# Mutational analysis of a minibinder designed against TsaE

The target is the bacterial tRNA threonylcarbamoyladenosine biosynthesis protein TsaE.

Target sequence: MLSWRIKGGEAQERFGARLAGFLADGLVFYLEGDLGAGKTTLVRGLLRGLGHDGSVRSPTYTLMESYPLGGKSIHHLDLYRLGDPEELEFLGIRDICDGHSILLVEWPGNGAGMLPPADLVLQIRHAGEARILHLMPQSAAGEGFLRRLTGADLPVALDGIGDNKDEEYLLIRDSH

Starting binder sequence: LPWSDEQEEVDLLEDIAQLREMLAEVEAAGDGPKNRKDAAGLRRQIREDEESLAAAQERIRAAQ

All structures and outcomes are computed rather than measured, with each effect drawn from a comparison of predicted interfaces.

## Step 1. L1Y/D11Y/E48Q

Given L1Y/D11Y/E48Q, the model expects weaker binding than for the reference, the best design so far and here the starting sequence. In the reference, binder L1 lies against target R14, D11 in helix 1 forms salt bridges with target R44 and R48, and E48 in helix 2 pairs with target R131. The variant cannot be placed reliably. Removing carboxylates that face arginines is a plausible cause, although no single mutation can be blamed.

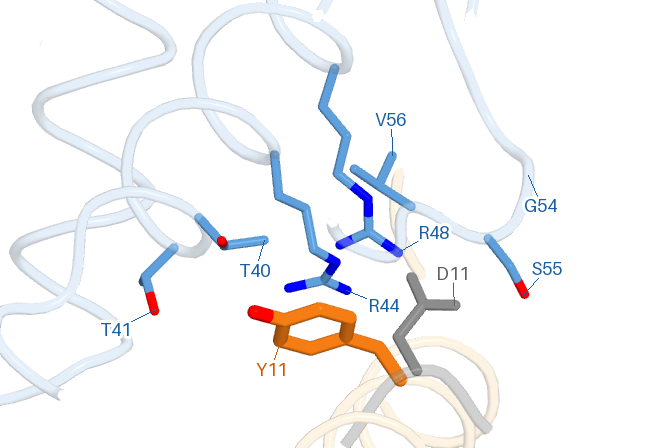
Binder D11Y near target R44, R48 and S55, with the old side chain in gray, the new one in orange and target residues in blue. Here and below, any dashes link polar atoms that lie close in one sampled model; the discussion ignores those that don't recur across predictions.

## Step 2. G41V

The G41V variant's predicted grip on the target is far looser than before. Binder G41, in helix 2, only grazes target L35, G36 and H126, and with valine there the model finds no dependable binding arrangement. The helix probably approaches the target too closely here to accommodate a bulky side chain.

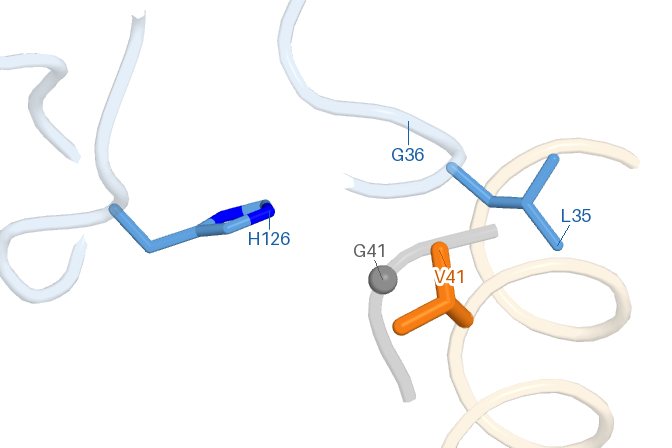
Binder G41V beside target L35, G36 and H126.

## Step 3. R59Q

Set against the reference, R59Q is indistinguishable in predicted binding and is not retained. Binder R59, late in helix 2, forms a salt bridge with target E10, whereas glutamine makes no lasting contact. Elsewhere, binder E21 settles against target Y61. The salt bridge appears dispensable in this design.

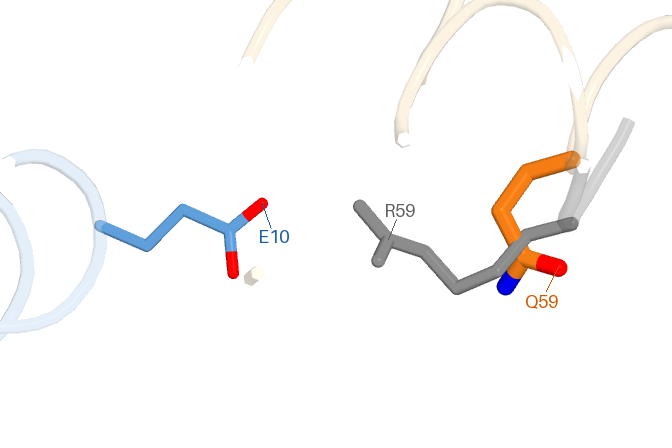
Binder R59Q with target E10.

## Step 4. D15P/E21K

With D15P/E21K, computed affinity is neither raised nor lowered, and the reference stands. In helix 1, proline replaces the salt bridge from binder D15 to target R44 with a glancing contact, while K21 rests against target Y61 instead of hydrogen bonding to it. Other contacts shift: binder Q7 and M22 gain packing with target R48 and T60, respectively, and binder Q45 loses its hydrogen bond to target R131. Gains may offset losses, even though proline usually destabilizes a helix.

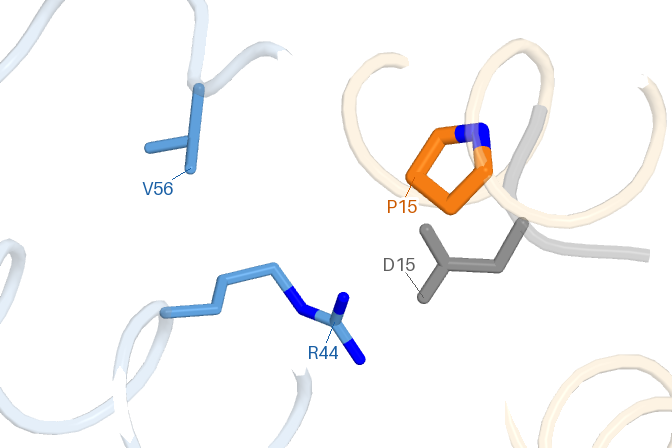
Binder D15P near target R44 and V56.

## Step 5. R44M/E48K

For R44M/E48K, the prediction is that binding deteriorates. In the reference, binder R44 in helix 2 lies against target H126 and hydrogen bonds to it, while binder E48 pairs with target R131. The variant's placement is uncertain. A lysine facing R131 would turn attraction into repulsion, but that effect cannot be separated from the methionine's.

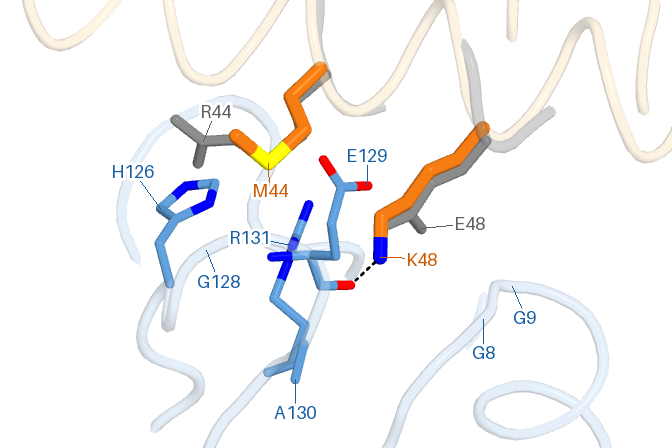
Binder R44M/E48K near target H126, E129 and R131.

## Step 6. E48D

In the modelled complex, the E48D variant binds more favorably than the reference and replaces it. Aspartate preserves the salt bridge to target R131 with a side chain shorter by one methylene, and nearby binder Q45 gains a hydrogen bond to target T41. The shorter link may seat this part of helix 2 better while keeping the charges matched.

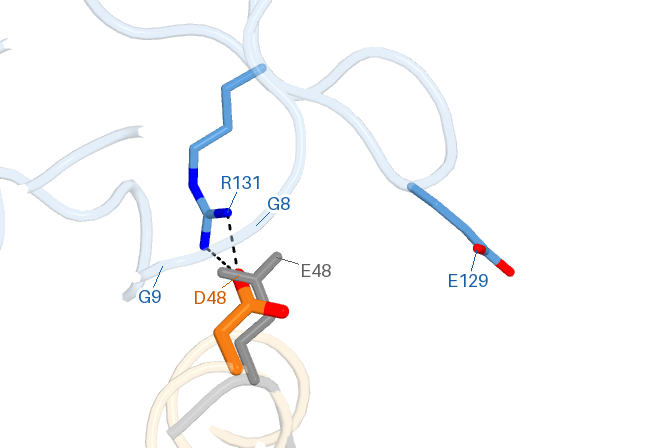
Binder E48D with target G8, G9, E129 and R131.

## Step 7. E14Y/R59K

Given E14Y/R59K, binding is expected to be essentially unaltered, so the reference is kept. Binder E14 in helix 1 only brushes target R57, whereas tyrosine lies against it. At binder position 59, lysine reduces the salt bridge with target E10 to a marginal contact. Binder D11 also gains a salt bridge to target R44. These changes either cancel or individually matter little.

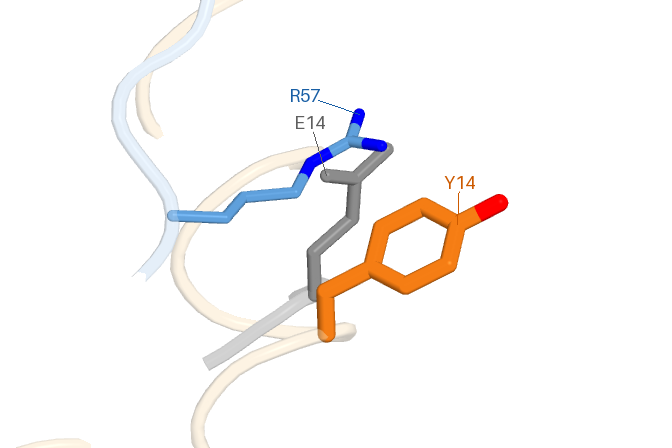
Binder E14Y beside target R57.

## Step 8. A55R

The A55R variant's modelled hold on the target is no tighter or looser than before, and it is not adopted here. Binder A55 in helix 2 scarcely reaches target E10, while arginine packs against it and forms a salt bridge. Since binder R59 already pairs with E10, another positive partner may add little.

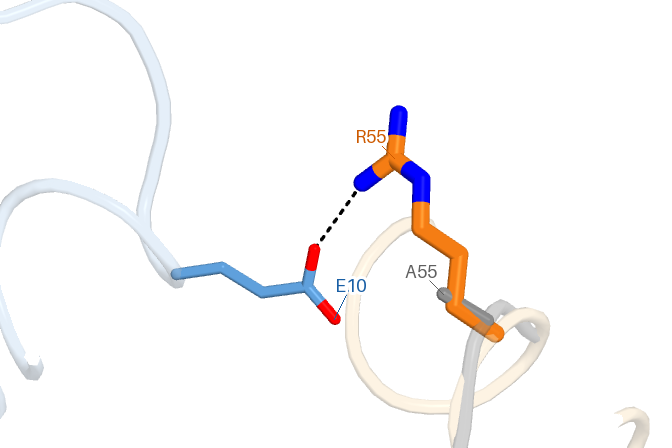
Binder A55R with target E10.

## Step 9. P2K/W3Q/D48E

Compared with the reference, P2K/W3Q/D48E shows inferior predicted binding. In the binder's N-terminal loop, K2 loses proline's faint contact with target R48. Binder W3 covers target E13, A17 and R48, whereas glutamine offers only a hydrogen bond to R48. D48E keeps the salt bridge to target R131 but reverses the favorable mutation of step 6. Both the reversion and the lost aromatic surface could contribute.

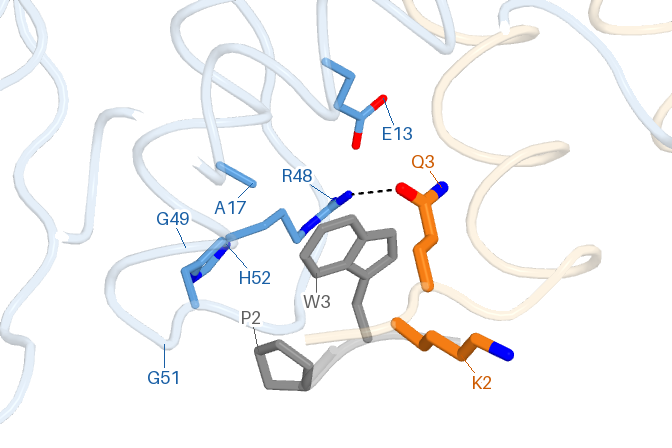
Binder P2K/W3Q near target E13, A17 and R48.

## Step 10. S52D

With S52D, predicted affinity is lowered relative to the reference. Serine and aspartate at this helix 2 position both make only slight contact with target G9 and E10. Farther away, binder Q45 loses its hydrogen bond to target T41, and binder D11 switches its hydrogen bond from the target's V56 backbone to S55. The local contacts explain little, though a larger, charged residue may disturb how the helix sits.

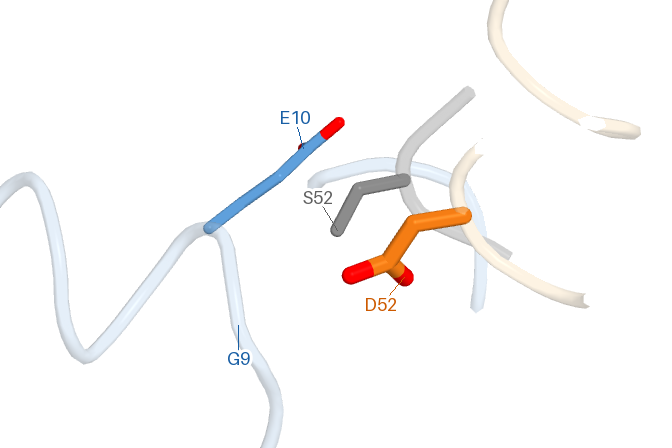
Binder S52D beside target G9 and E10.

## Step 11. S52K/R59K

For S52K/R59K, the computed result is that binding worsens. Binder K52 presses against target G9 and gains a salt bridge to target E13, while K59 gives up arginine's pairing with target E10. Because losing that pairing is tolerated in steps 3 and 7, suspicion falls on K52. Neither charge has helped at position 52, which suggests that small size matters there.

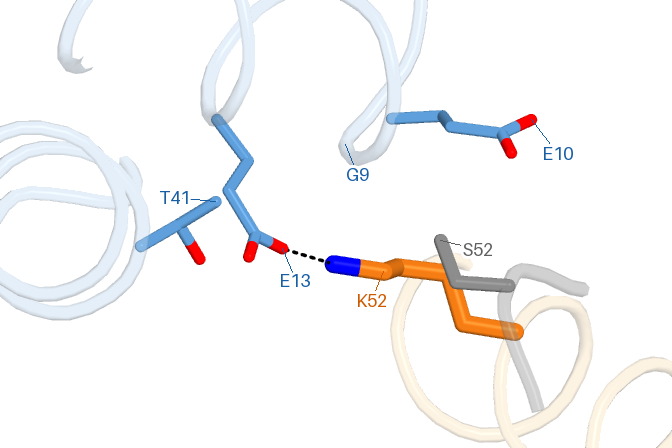
Binder S52K near target G9, E10, E13 and T41.

## Step 12. K37N/D48Y/S52H

In the predicted complex, K37N/D48Y/S52H binds far less favorably than the reference. These helix 2 mutations remove the charges that pair binder K37 with target D34 and binder D48 with target R131, and introduce a ring where serine sits near target G9 and E10. No trustworthy arrangement emerges, so lost salt bridges and crowding remain inferences.

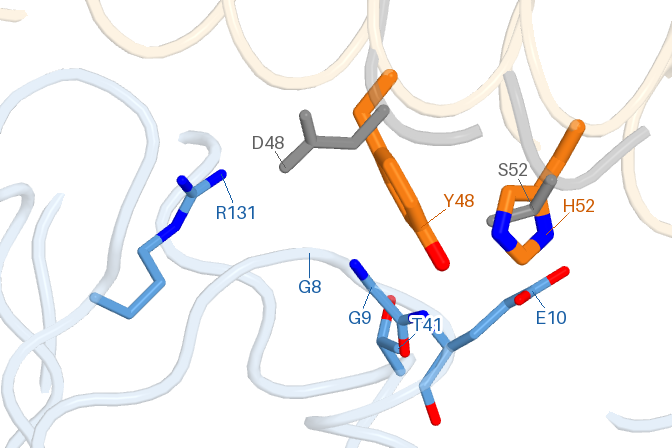
Binder D48Y/S52H near target G9, E10 and R131.

## Step 13. Q7V/E8Y

Given Q7V/E8Y, the model expects improved binding, and both mutations join E48D in the reference. In helix 1, binder Q7 contacts target G54 and hydrogen bonds to S55, whereas valine simply rests against S55. Binder E8 pairs with target R48 but also lies near the like-charged target E13. Tyrosine instead hydrogen bonds to E13 and packs against target E13 and R44. Replacing repulsion with a hydrogen bond and aromatic contact plausibly helps, although valine's share is unknown.

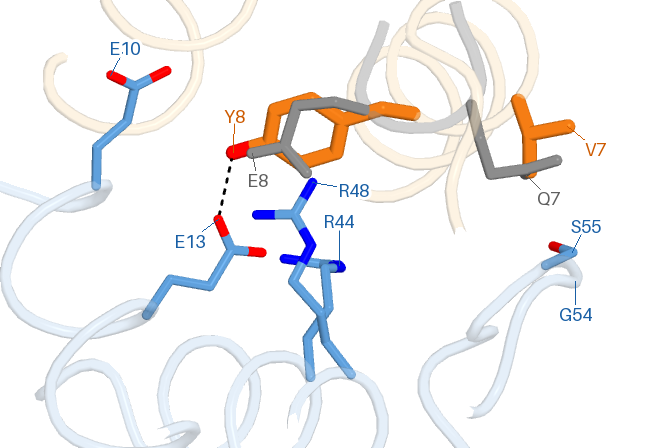
Binder Q7V/E8Y with target E13, R44, R48, G54 and S55.

## Step 14. E14D/S52D

The E14D/S52D variant's grip is predicted to be looser than before. Either acid at binder position 14 only skims target R57. Binder S52 now sits against target E10, and aspartate puts a negative charge beside that glutamate. Binder Y8 also loses its hydrogen bond to target E13 and its packing with target R44. In light of step 10, S52D is the likelier cause.

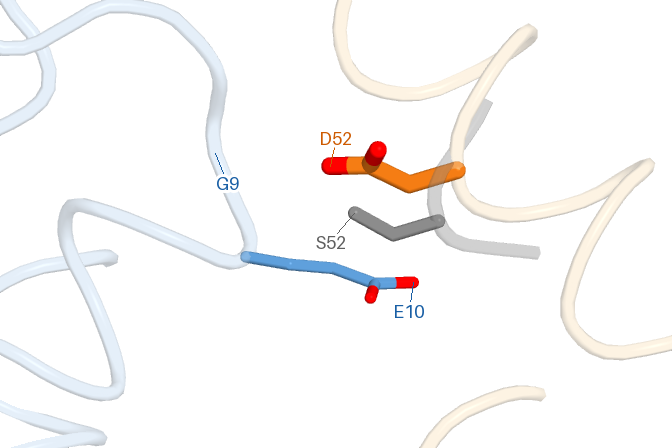
Binder S52D with target G9 and E10.

## Step 15. E25G/G41R/R44Y

Set against the reference, E25G/G41R/R44Y is far inferior in computed binding. Glycine removes the salt bridge from binder E25 to target R81 and may destabilize helix 1. Binder R41 hydrogen bonds to target H126 and pairs with target D34, which loses binder K37 as a partner. Binder Y44 trades arginine's contacts with H126 for target E129 and R131. The new contacts evidently do not compensate, consistent with the need for glycine suggested by step 2.

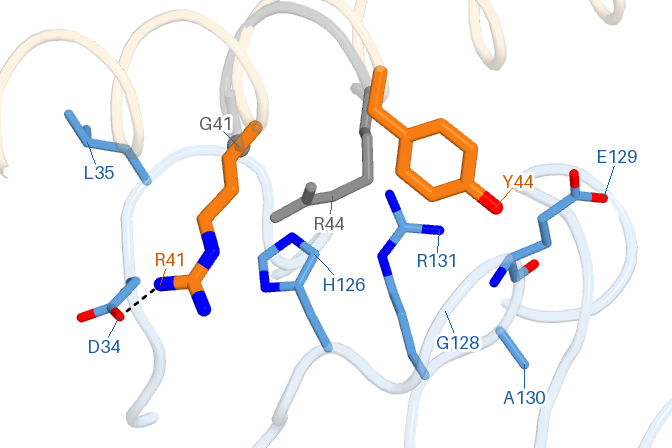
Binder G41R/R44Y near target D34, H126, E129 and R131.

## Step 16. S52D

With S52D alone on the current reference, modelled affinity is lowered. Serine's snug contact with target E10 gives way to two neighboring negative charges. The mutation is thus unfavorable without E14D. Repulsion may add to a more general penalty for enlarging this side chain.

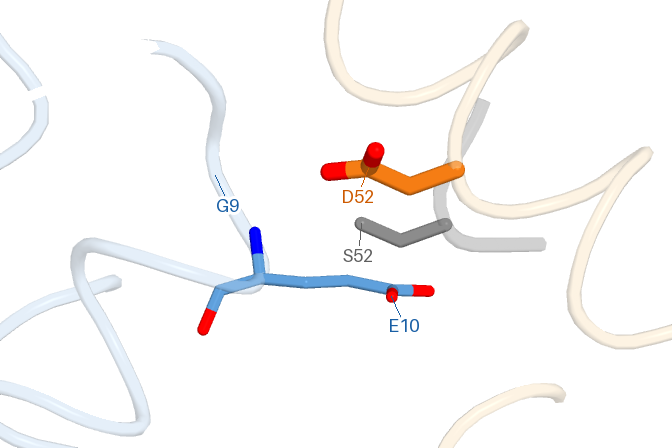
Binder S52D next to target G9 and E10.

## Step 17. A40E

For A40E, predicted binding holds steady, and the reference is unchanged. Neither alanine nor glutamate at this helix 2 position makes a persistent contact with the target, which probably explains why the added charge is tolerated.

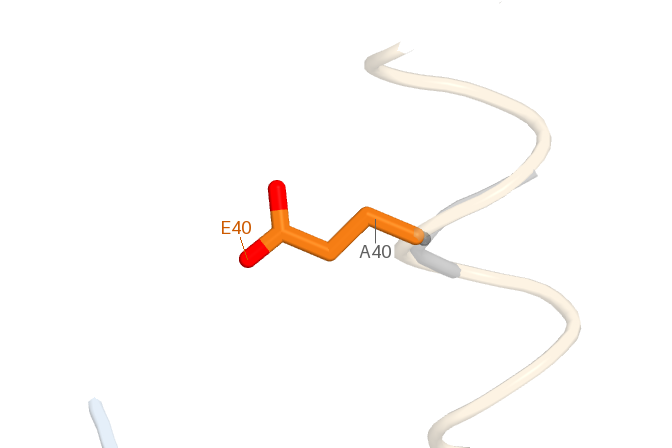
Binder A40E, with no target residue close enough to be drawn.

## Step 18. E14D/R44I/A55R

In the modelled complex, E14D/R44I/A55R binds more favorably than the reference, and all three mutations are carried forward. Binder D14 remains at the fringe of target R57. Binder I44 gives up arginine's hydrogen bond and packing with target H126, lightly touching H126, G128, E129 and R131. Binder R55 gains a salt bridge to target E10, and binder Y8 gains contact with target R48. Since A55R alone is neutral in step 8, the benefit may depend on the other mutations or the altered background.

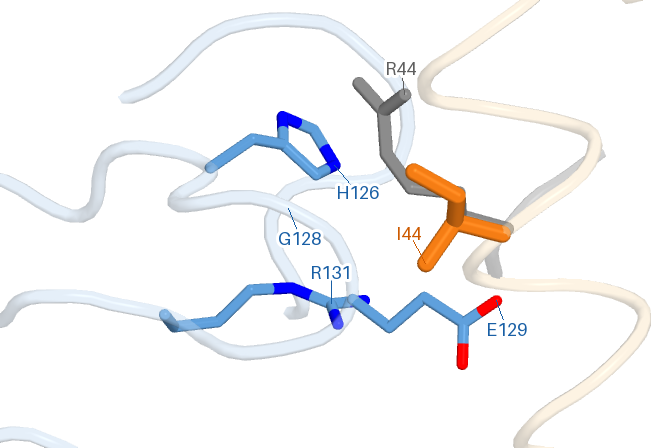
Binder R44I near target H126, G128, E129 and R131.

## Step 19. L1Y/P2D/Q45S

Given L1Y/P2D/Q45S, the model expects greatly diminished binding. The first two binder residues have little contact with the target before or after mutation. In helix 2, binder Q45 lies against target G36 and hydrogen bonds to target T41 and R131. Serine keeps the bond to R131 and adds one to the G36 backbone, but no longer reaches T41. Binder Y8 also loses its contact with target R48. Serine's shorter reach is a plausible cause, although it is not tested alone.

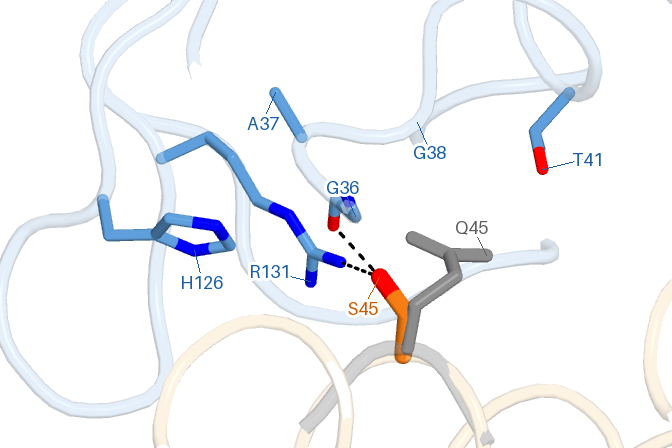
Binder Q45S with target G36, T41 and R131.

## Final design and interface preferences

The best design is the reference set in step 18, which carries Q7V/E8Y/E14D/R44I/E48D/A55R. Its interface is modelled with confidence, and its predicted binding is far better than that of the starting design.

Final binder sequence: LPWSDEVYEVDLLDDIAQLREMLAEVEAAGDGPKNRKDAAGLRIQIRDDEESLARAQERIRAAQ

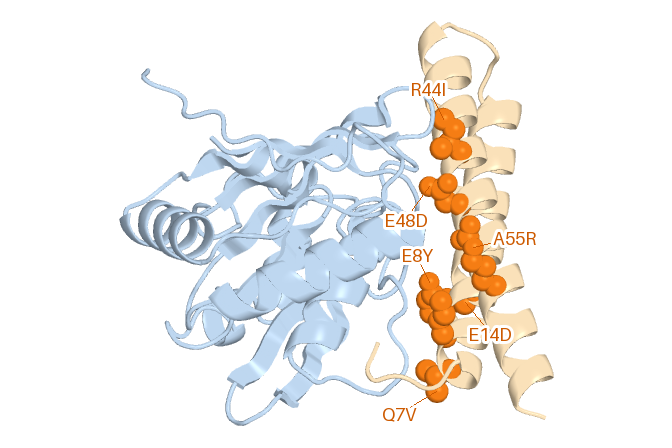
The final complex, with the target in pale blue, the binder in pale orange and side chains that differ from the start as orange spheres.

Along helix 1 and the preceding loop, the predictions favor aromatic packing combined with well-placed polar groups. Binder W3 lies against target R48 and D53, and Y8, introduced together with V7, suits the mixed charges of target E13, R44 and R48. Binder D11 hydrogen bonds to target S55 and the V56 backbone, while binder Q18, E21 and M22 meet target T60, Y61 and Y80, respectively. Acids at binder positions 15 and 25 pair with target R44 and R81, although the residues at 15 and 21 appear replaceable.

Along helix 2, the predictions favor glycine at 41, glutamine at 45, a small neutral serine at 52 and an acid at 48, preferably aspartate, facing target R131. Binder K37 pairs with target D34, D38 and L42 pack against target L35, and R47 pairs with target E129. Binder arginines at 55 and 59 complement target E10, though neither shows a benefit in isolation, and positions 14, 40 and 44 accept some variation.

The predictions disfavor bulk at binder position 41, larger or charged residues at 52, and combinations that remove the acid at 48, shorten Q45 or replace W3. They also give little reward to an added salt bridge by itself, appearing instead to favor designs that preserve the close fit of helix 2 against the target.